Fitting a nanobody to a bacterial KTSC domain

How does a binder hold a surface where oily and polar groups sit side by side? This site on a bacterial KTSC domain-containing protein mixes proline and phenylalanine rings with histidines, asparagines and aspartates, spread over loops, helices and strands. Covering the nonpolar rings is generally favorable, but any polar group buried along with them needs a partner to replace the water it loses.

The target sequence: MARQPVHSHALAAIGYSKRLHALEVEFISGAIYRYSNVPPQVYRDFLSAASKAQFYDANVRGHFPSVHVKPPRT

The starting nanobody (VHH): QLQLVESGGGLVQAGGSMRLSCAASGSTDIGWQGWHRQAPGKQRELVAAIAGKYTLYDDSVKGRFTISRDNTKNTVYLQMNSLKVEDTAVYYCARLDRANPRNFYWGQGTQVTVSS

Here is the predicted structure of the unmutated complex.
Amino acid sequence: MARQPVHSHALAAIGYSKRLHALEVEFISGAIYRYSNVPPQVYRDFLSAASKAQFYDANVRGHFPSVHVKPPRT
Amino acid sequence: QLQLVESGGGLVQAGGSMRLSCAASGSTDIGWQGWHRQAPGKQRELVAAIAGKYTLYDDSVKGRFTISRDNTKNTVYLQMNSLKVEDTAVYYCARLDRANPRNFYWGQGTQVTVSS
């Protein structure tokens, strides 16, 4: 899944697949989470949010089923 | 401990309407909520989901089904209009607990049968 870079102290990039309704969030640490059953409007709002970190915490983290795709670098 | 109780299923003629309800007890820290269905010989598939102000519908039900919730009753609804024979399935409600977001809770299912 292609991810685009974002300006944030915590998040490095976000990506979305319309076919899968899946959102990927890449953190500065290198961790990657994939969220399932995500409406496309969540991604559009995520991209336009003034604070990516605040949007993530309020609207994404814990709101959708998720899998841990890649752990942070040690 | 989160428990889900489904109601509202039954027999309906094609073109008819039906409303399913899913009442939850236990945790109030609610994330994703949704309805899945499983027709005989098929895999369980997502029908509709709600998380905060956002909704998602399978293309096969878009424009006919509406998911909504009443937070005062801790209940989620699926309004099904213009029902088709292919909508016949067991409908399951599901909910994600935000405190434990890997924990996915299922109801027991309610049968919806659409006759031609």

Residues are numbered sequentially along each chain, without an antibody numbering scheme. Every structure and outcome here is a computed prediction, not a lab measurement. Each mutant is compared with the reference, the best design up to that point.

1. If Tyr54Phe is made in the binder's CDR2 loop, does binding suffer? No, it is predicted to hold steady, and the reference stays. Tyr54 rests against Gln41, Val42 and Asp45 on a target helix and hydrogen bonds to Asp45. Phenylalanine lacks the hydroxyl and keeps only the Gln41 and Val42 contacts. Meanwhile, binder Pro101 gains a backbone hydrogen bond with target Ser66, and binder Arg98 lets go of target Arg61 and His63, so gains may offset losses.

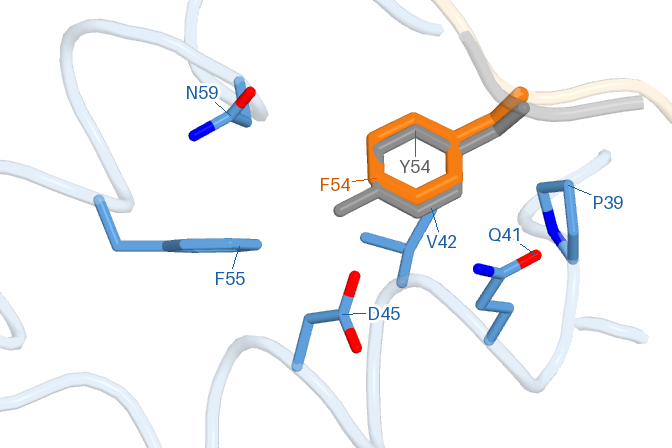
Tyr54Phe near target Gln41, Val42 and Asp45, with the old side chain in gray, the new one in orange and target residues in blue. Each close-up shows one of several predicted models, with close polar atoms joined by dashes; only those that persist from model to model count as bonds in the text.

2. What does Tyr54Trp mean for target engagement? Probably weaker engagement, according to the prediction. The mutant has no reliably modelled position to compare with tyrosine's hold on the helix. The larger double ring may fit poorly, and it cannot offer the same hydroxyl to target Asp45.

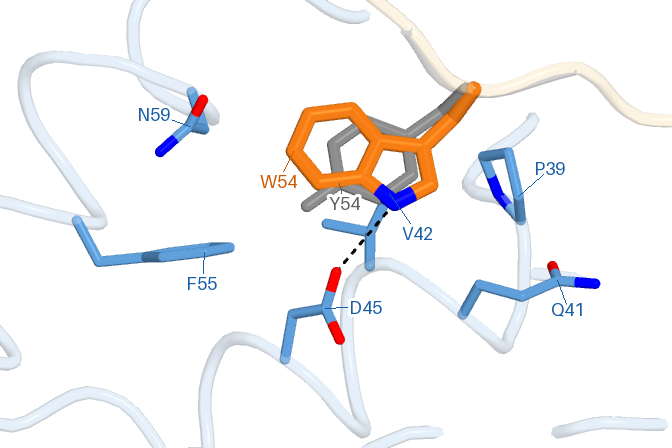
Tyr54Trp beside target Gln41, Val42 and Asp45.

3. With Tyr54Val, is binding tightened or loosened? Greatly loosened, by the look of the prediction. Where this mutant sits is uncertain, but a short, branched valine presumably cannot span target Gln41, Val42 and Asp45 as tyrosine does.

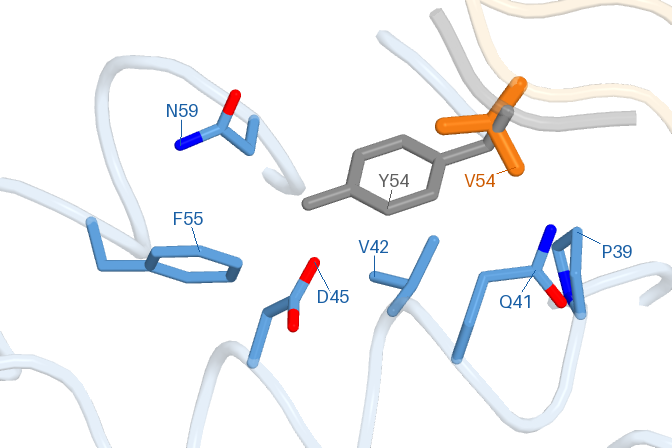
Tyr54Val with target Gln41, Val42 and Asp45 nearby.

4. Assuming the Ala51Val mutant is built, does it beat the reference? Most likely yes: predicted binding improves, and it becomes the reference. Alanine at this CDR2 position touches only target Phe64, while valine also reaches His63. The added nonpolar contact may outweigh the hydrogen bond that binder Arg98 loses with the backbone of target Arg61.

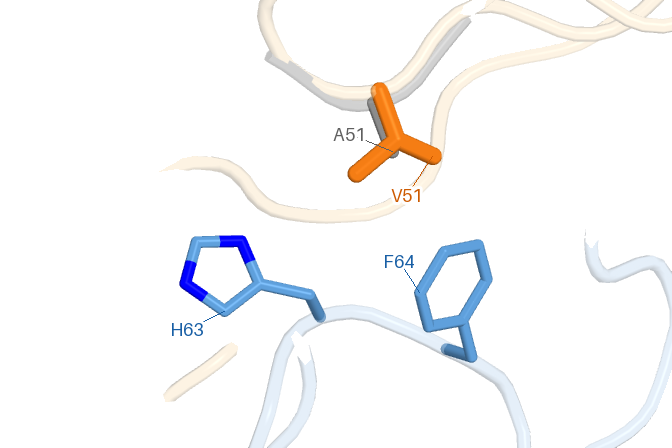
Ala51Val next to target His63 and Phe64.

5. Does Leu56Asn make the binder stick better? No, computed binding is far worse. Leu56, also in CDR2, lies across target His21, Asn37 and Pro39, whereas the mutant cannot be placed with confidence. Asparagine is similar in size but polar, so a likely cause is the loss of leucine's oily surface against those rings.

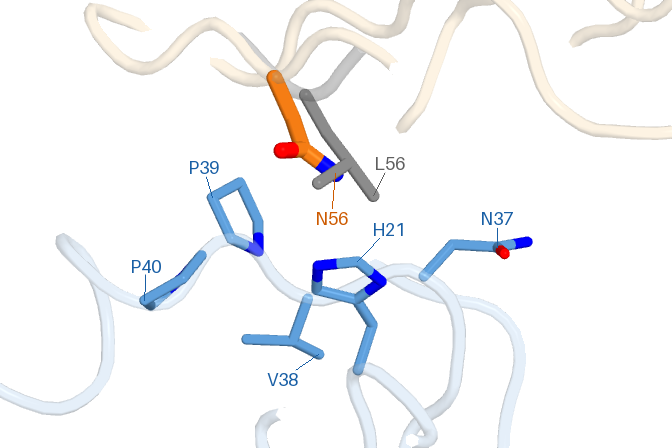
Leu56Asn near target His21, Asn37 and Pro39.

6. If Tyr54Phe is made with Val51 in the binder, does binding suffer? Yes, it is predicted to suffer badly. In this reference, tyrosine touches target Pro39 as well as the helix and still bonds to Asp45; the mutant yields no dependable structure. The hydroxyl may matter more here, and a change tolerated in one background need not be tolerated in another.

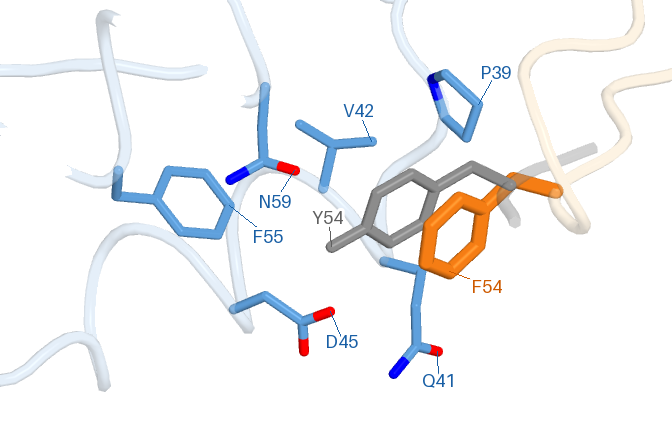
Tyr54Phe among target Pro39, Gln41, Val42 and Asp45.

7. What is the consequence of Trp32Gln for engagement? Stronger engagement is predicted, and this mutant becomes the reference. The CDR1 tryptophan leans on target Asn37, Phe64 and Pro65. Glutamine trades that packing for hydrogen bonds to both the side chain and backbone of Asn37, while keeping the backbone bond with target His63. Binder Arg98 also recovers its bond to target Arg61. An amide seems to satisfy Asn37 better than a ring that merely covers it.

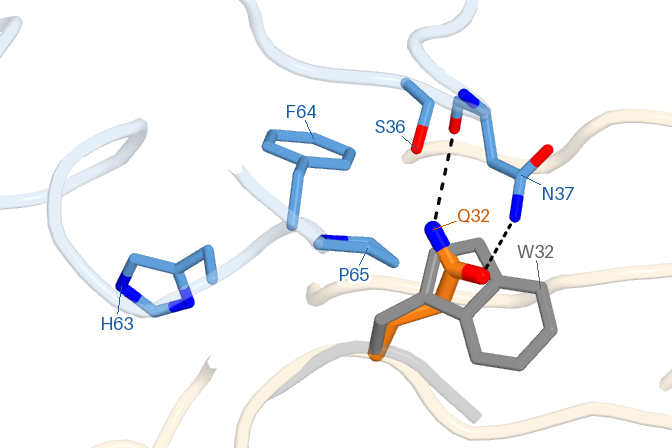
Trp32Gln beside target Asn37, His63, Phe64 and Pro65.

8. Does Thr55Ser tighten or loosen binding? Seemingly neither, in the prediction, so threonine stays. Both side chains only graze target Pro39 from CDR2, which suggests that threonine's extra methyl group contributes little.

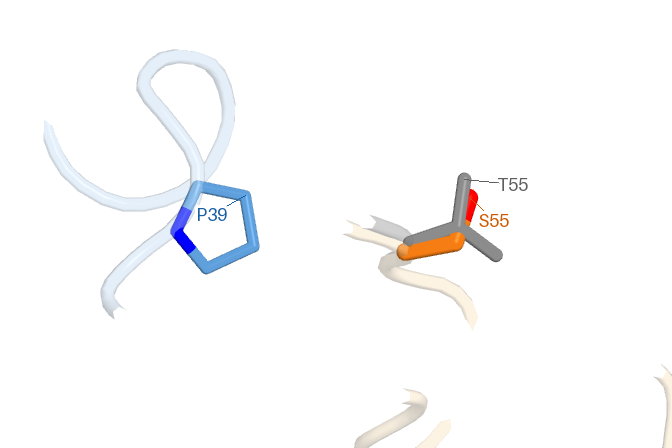
Thr55Ser near target Pro39.

9. Would a Tyr54His mutant beat the reference? Probably not; it is expected to fall far short. Histidine still meets target Pro39, Gln41 and Val42 but loses all contact with Asp45, and the salt bridge from binder Lys53 to that aspartate disappears too. Histidine can donate a hydrogen bond, but it apparently lacks the reach to do so here.

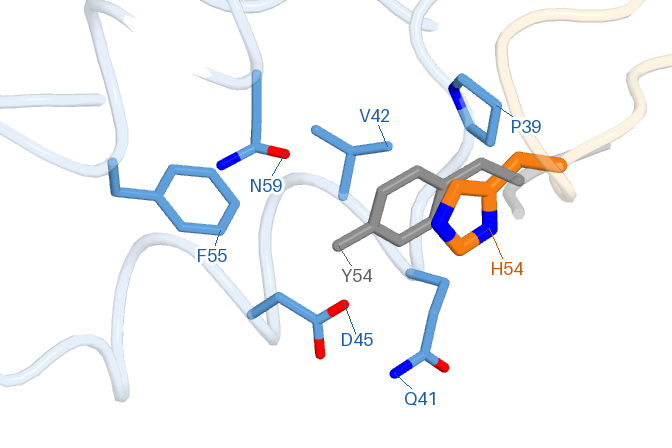
Tyr54His with target Pro39, Gln41, Val42 and Asp45.

10. Does Leu56Val help the binder stick? No, it makes predicted binding worse. Valine keeps target Pro39 but no longer reaches His21 or Asn37. Binder Tyr54 also slips off Pro39, and binder Arg98 loses a hydrogen bond to target His63. Being nonpolar seems insufficient without leucine's length.

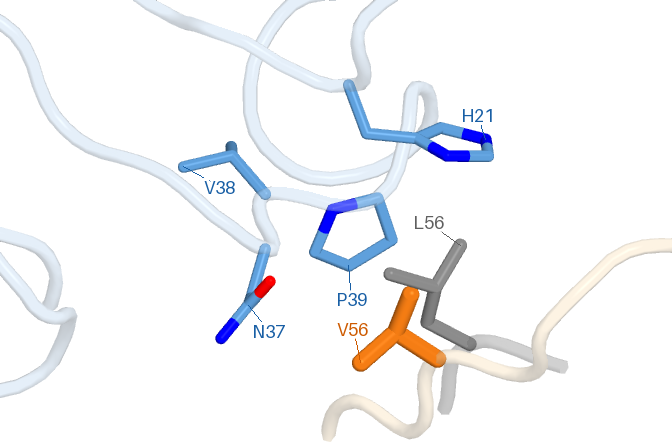
Leu56Val beside target His21, Asn37 and Pro39.

11. If Arg98Phe is made in CDR3, does binding suffer? No, modelled binding holds steady, though the change is not carried forward. Arginine hydrogen bonds to target His63 and to the backbones of Asp57 and Arg61. Phenylalanine loses these bonds but still lies against target Gly62 and His63. Perhaps the bonds add little overall because water competes for the same partners.

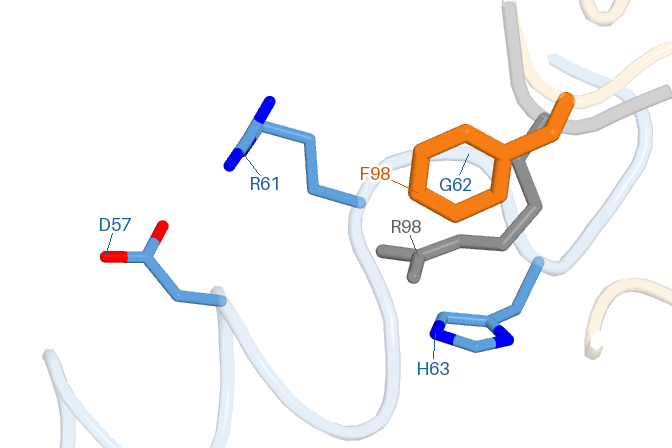
Arg98Phe near target Asp57, Arg61, Gly62 and His63.

12. What does Val51Ser do to engagement? It probably strengthens it, by the computed ranking, and serine enters the reference. Serine keeps valine's contact with target Phe64 and gives up His63. Binder Tyr54 gains target Asn59 and loses Pro39, while binder Lys53 and Arg98 lose their bonds to target Asp45 and His63, respectively. These contacts do not readily explain the gain, and they caution against crediting valine's earlier advantage to nonpolar bulk alone.

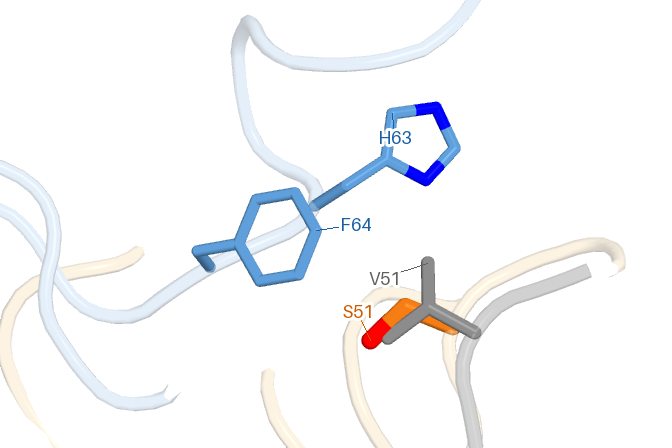
Val51Ser next to target His63 and Phe64.

13. With Leu56Glu, is binding tighter or looser? Looser, as modelled. Glutamate still touches target His21 and Pro39 and adds a hydrogen bond to His21, but it loses Asn37. Binder Ser51 gains a bond to the backbone of target His63. The new bonds apparently do not repay the cost of putting a charge where leucine's hydrocarbon fits.

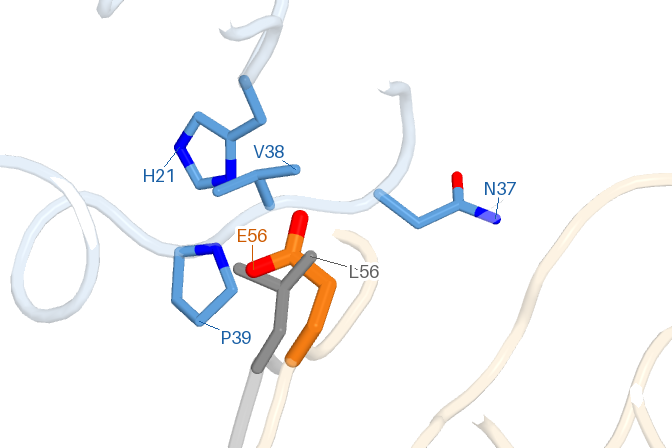
Leu56Glu among target His21, Asn37 and Pro39.

14. Assuming Pro101Phe is built, does it outdo the reference? Probably not; its predicted binding falls short. Both residues touch target Gly62 from CDR3 and make a backbone hydrogen bond with target Ser66. Nearby, binder Leu96 replaces Arg98 against target His63, and binder Arg102 meets target Val67. The bulky ring may disturb the loop, though the contacts give no clear cause.

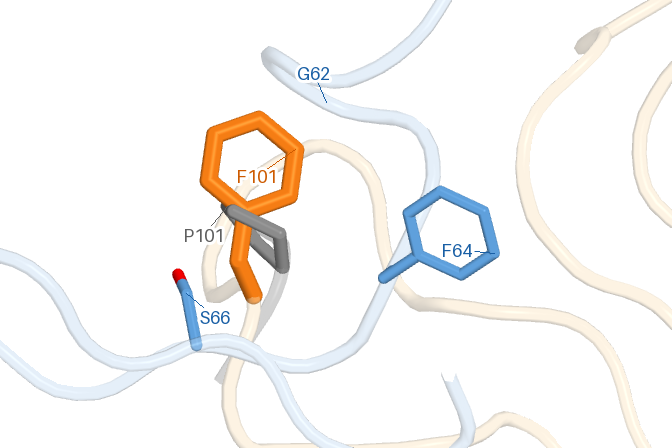
Pro101Phe beside target Gly62, Phe64 and Ser66.

15. Does Pro101Ala make the binder stick better? No, computed binding stays roughly level, and proline remains. Alanine loses target Gly62 but keeps the backbone bond with Ser66. Among other shifts, binder Leu96 again replaces Arg98 against target His63, and Arg98 bonds to the Gly62 backbone. Proline's ring seems dispensable if its replacement is small.

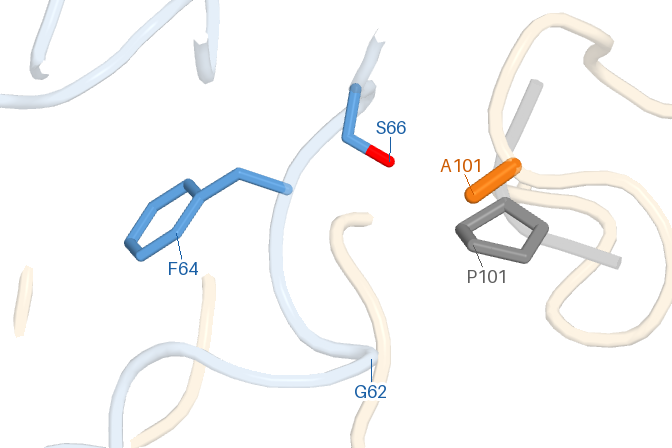
Pro101Ala near target Gly62, Phe64 and Ser66.

16. If Gln32Val is made, does binding suffer? Yes, a large loss is predicted. Valine keeps the backbone bond with target His63 and nestles against His63, Phe64 and Pro65, but the hydrogen bonds to target Asn37 vanish. Contacts also shift around binder Tyr54, Leu96 and Arg98. Since tryptophan and valine both offer packing and both trail glutamine, polar pairing with Asn37 is the likely difference.

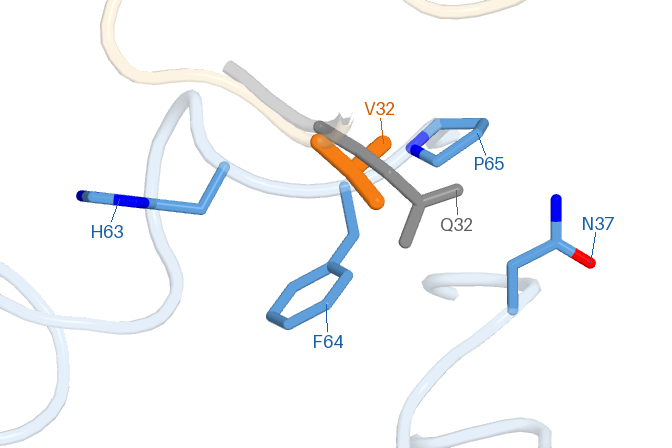
Gln32Val with target Asn37, His63, Phe64 and Pro65.

17. How does Ile30Val affect engagement? Probably no change, the prediction suggests, so isoleucine stays. Either CDR1 residue only brushes target His63, leaving little to lose by trimming a carbon. Binder Ser51 gains a hydrogen bond to the His63 backbone without evident benefit.

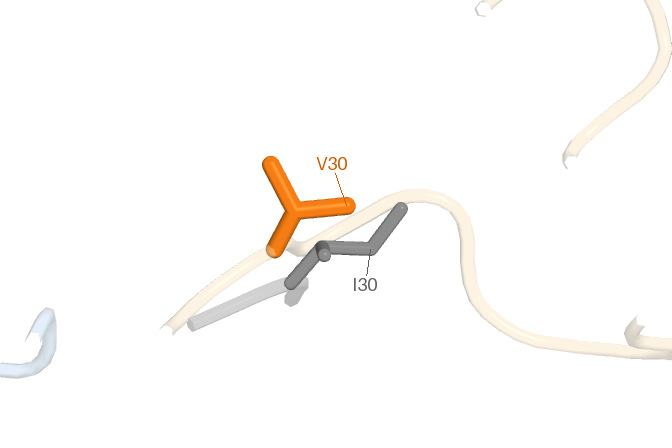
Ile30Val, with no target residue close enough to be drawn.

18. With Gly31Tyr, is binding tightened or loosened? Loosened, going by the prediction. Glycine hardly meets target Gly62 and His63, whereas tyrosine and its CDR1 neighbor Ile30 both settle against His63. However, binder Arg98 loses target Arg61 and His63, and binder Pro101 loses target Gly62. The added ring may crowd CDR3 away from this target loop.

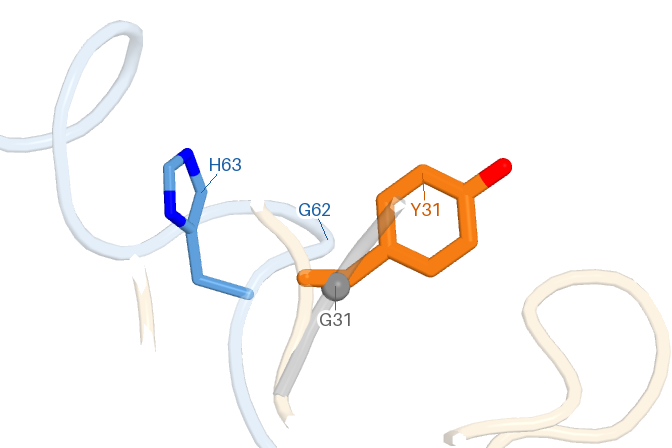
Gly31Tyr beside target Gly62 and His63.

The best design overall is mutant 12, which differs from the start by Trp32Gln and Ala51Ser. It is predicted to bind far better than the start, and its interface is modelled with confidence.

Its sequence: QLQLVESGGGLVQAGGSMRLSCAASGSTDIGQQGWHRQAPGKQRELVAAISGKYTLYDDSVKGRFTISRDNTKNTVYLQMNSLKVEDTAVYYCARLDRANPRNFYWGQGTQVTVSS

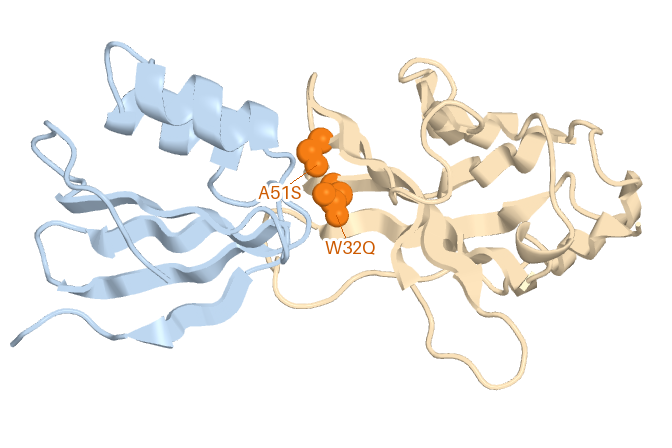
The whole final complex, with the target in pale blue, the binder in pale orange and the changed side chains, Gln32 and Ser51, as orange spheres.

For this target, the predictions favor an interface carried by binder positions 32, 54 and 56. Position 32 wants a glutamine amide to pair with target Asn37. Position 54 wants tyrosine, with its ring against the target helix and its hydroxyl at Asp45; phenylalanine matches it only in the starting background. Position 56 wants leucine, nonpolar and long enough to cover target His21, Asn37 and Pro39.

Around these, the predictions favor serine at binder position 51, beside target Phe64, for reasons that remain unclear. CDR3 covers the target stretch from Arg61 to Ser66 more forgivingly, accepting phenylalanine at 98 or alanine at 101. The changes to avoid are nonpolar replacements at 32, loss of tyrosine at 54, shorter or polar side chains at 56, and bulky rings at 31 or 101.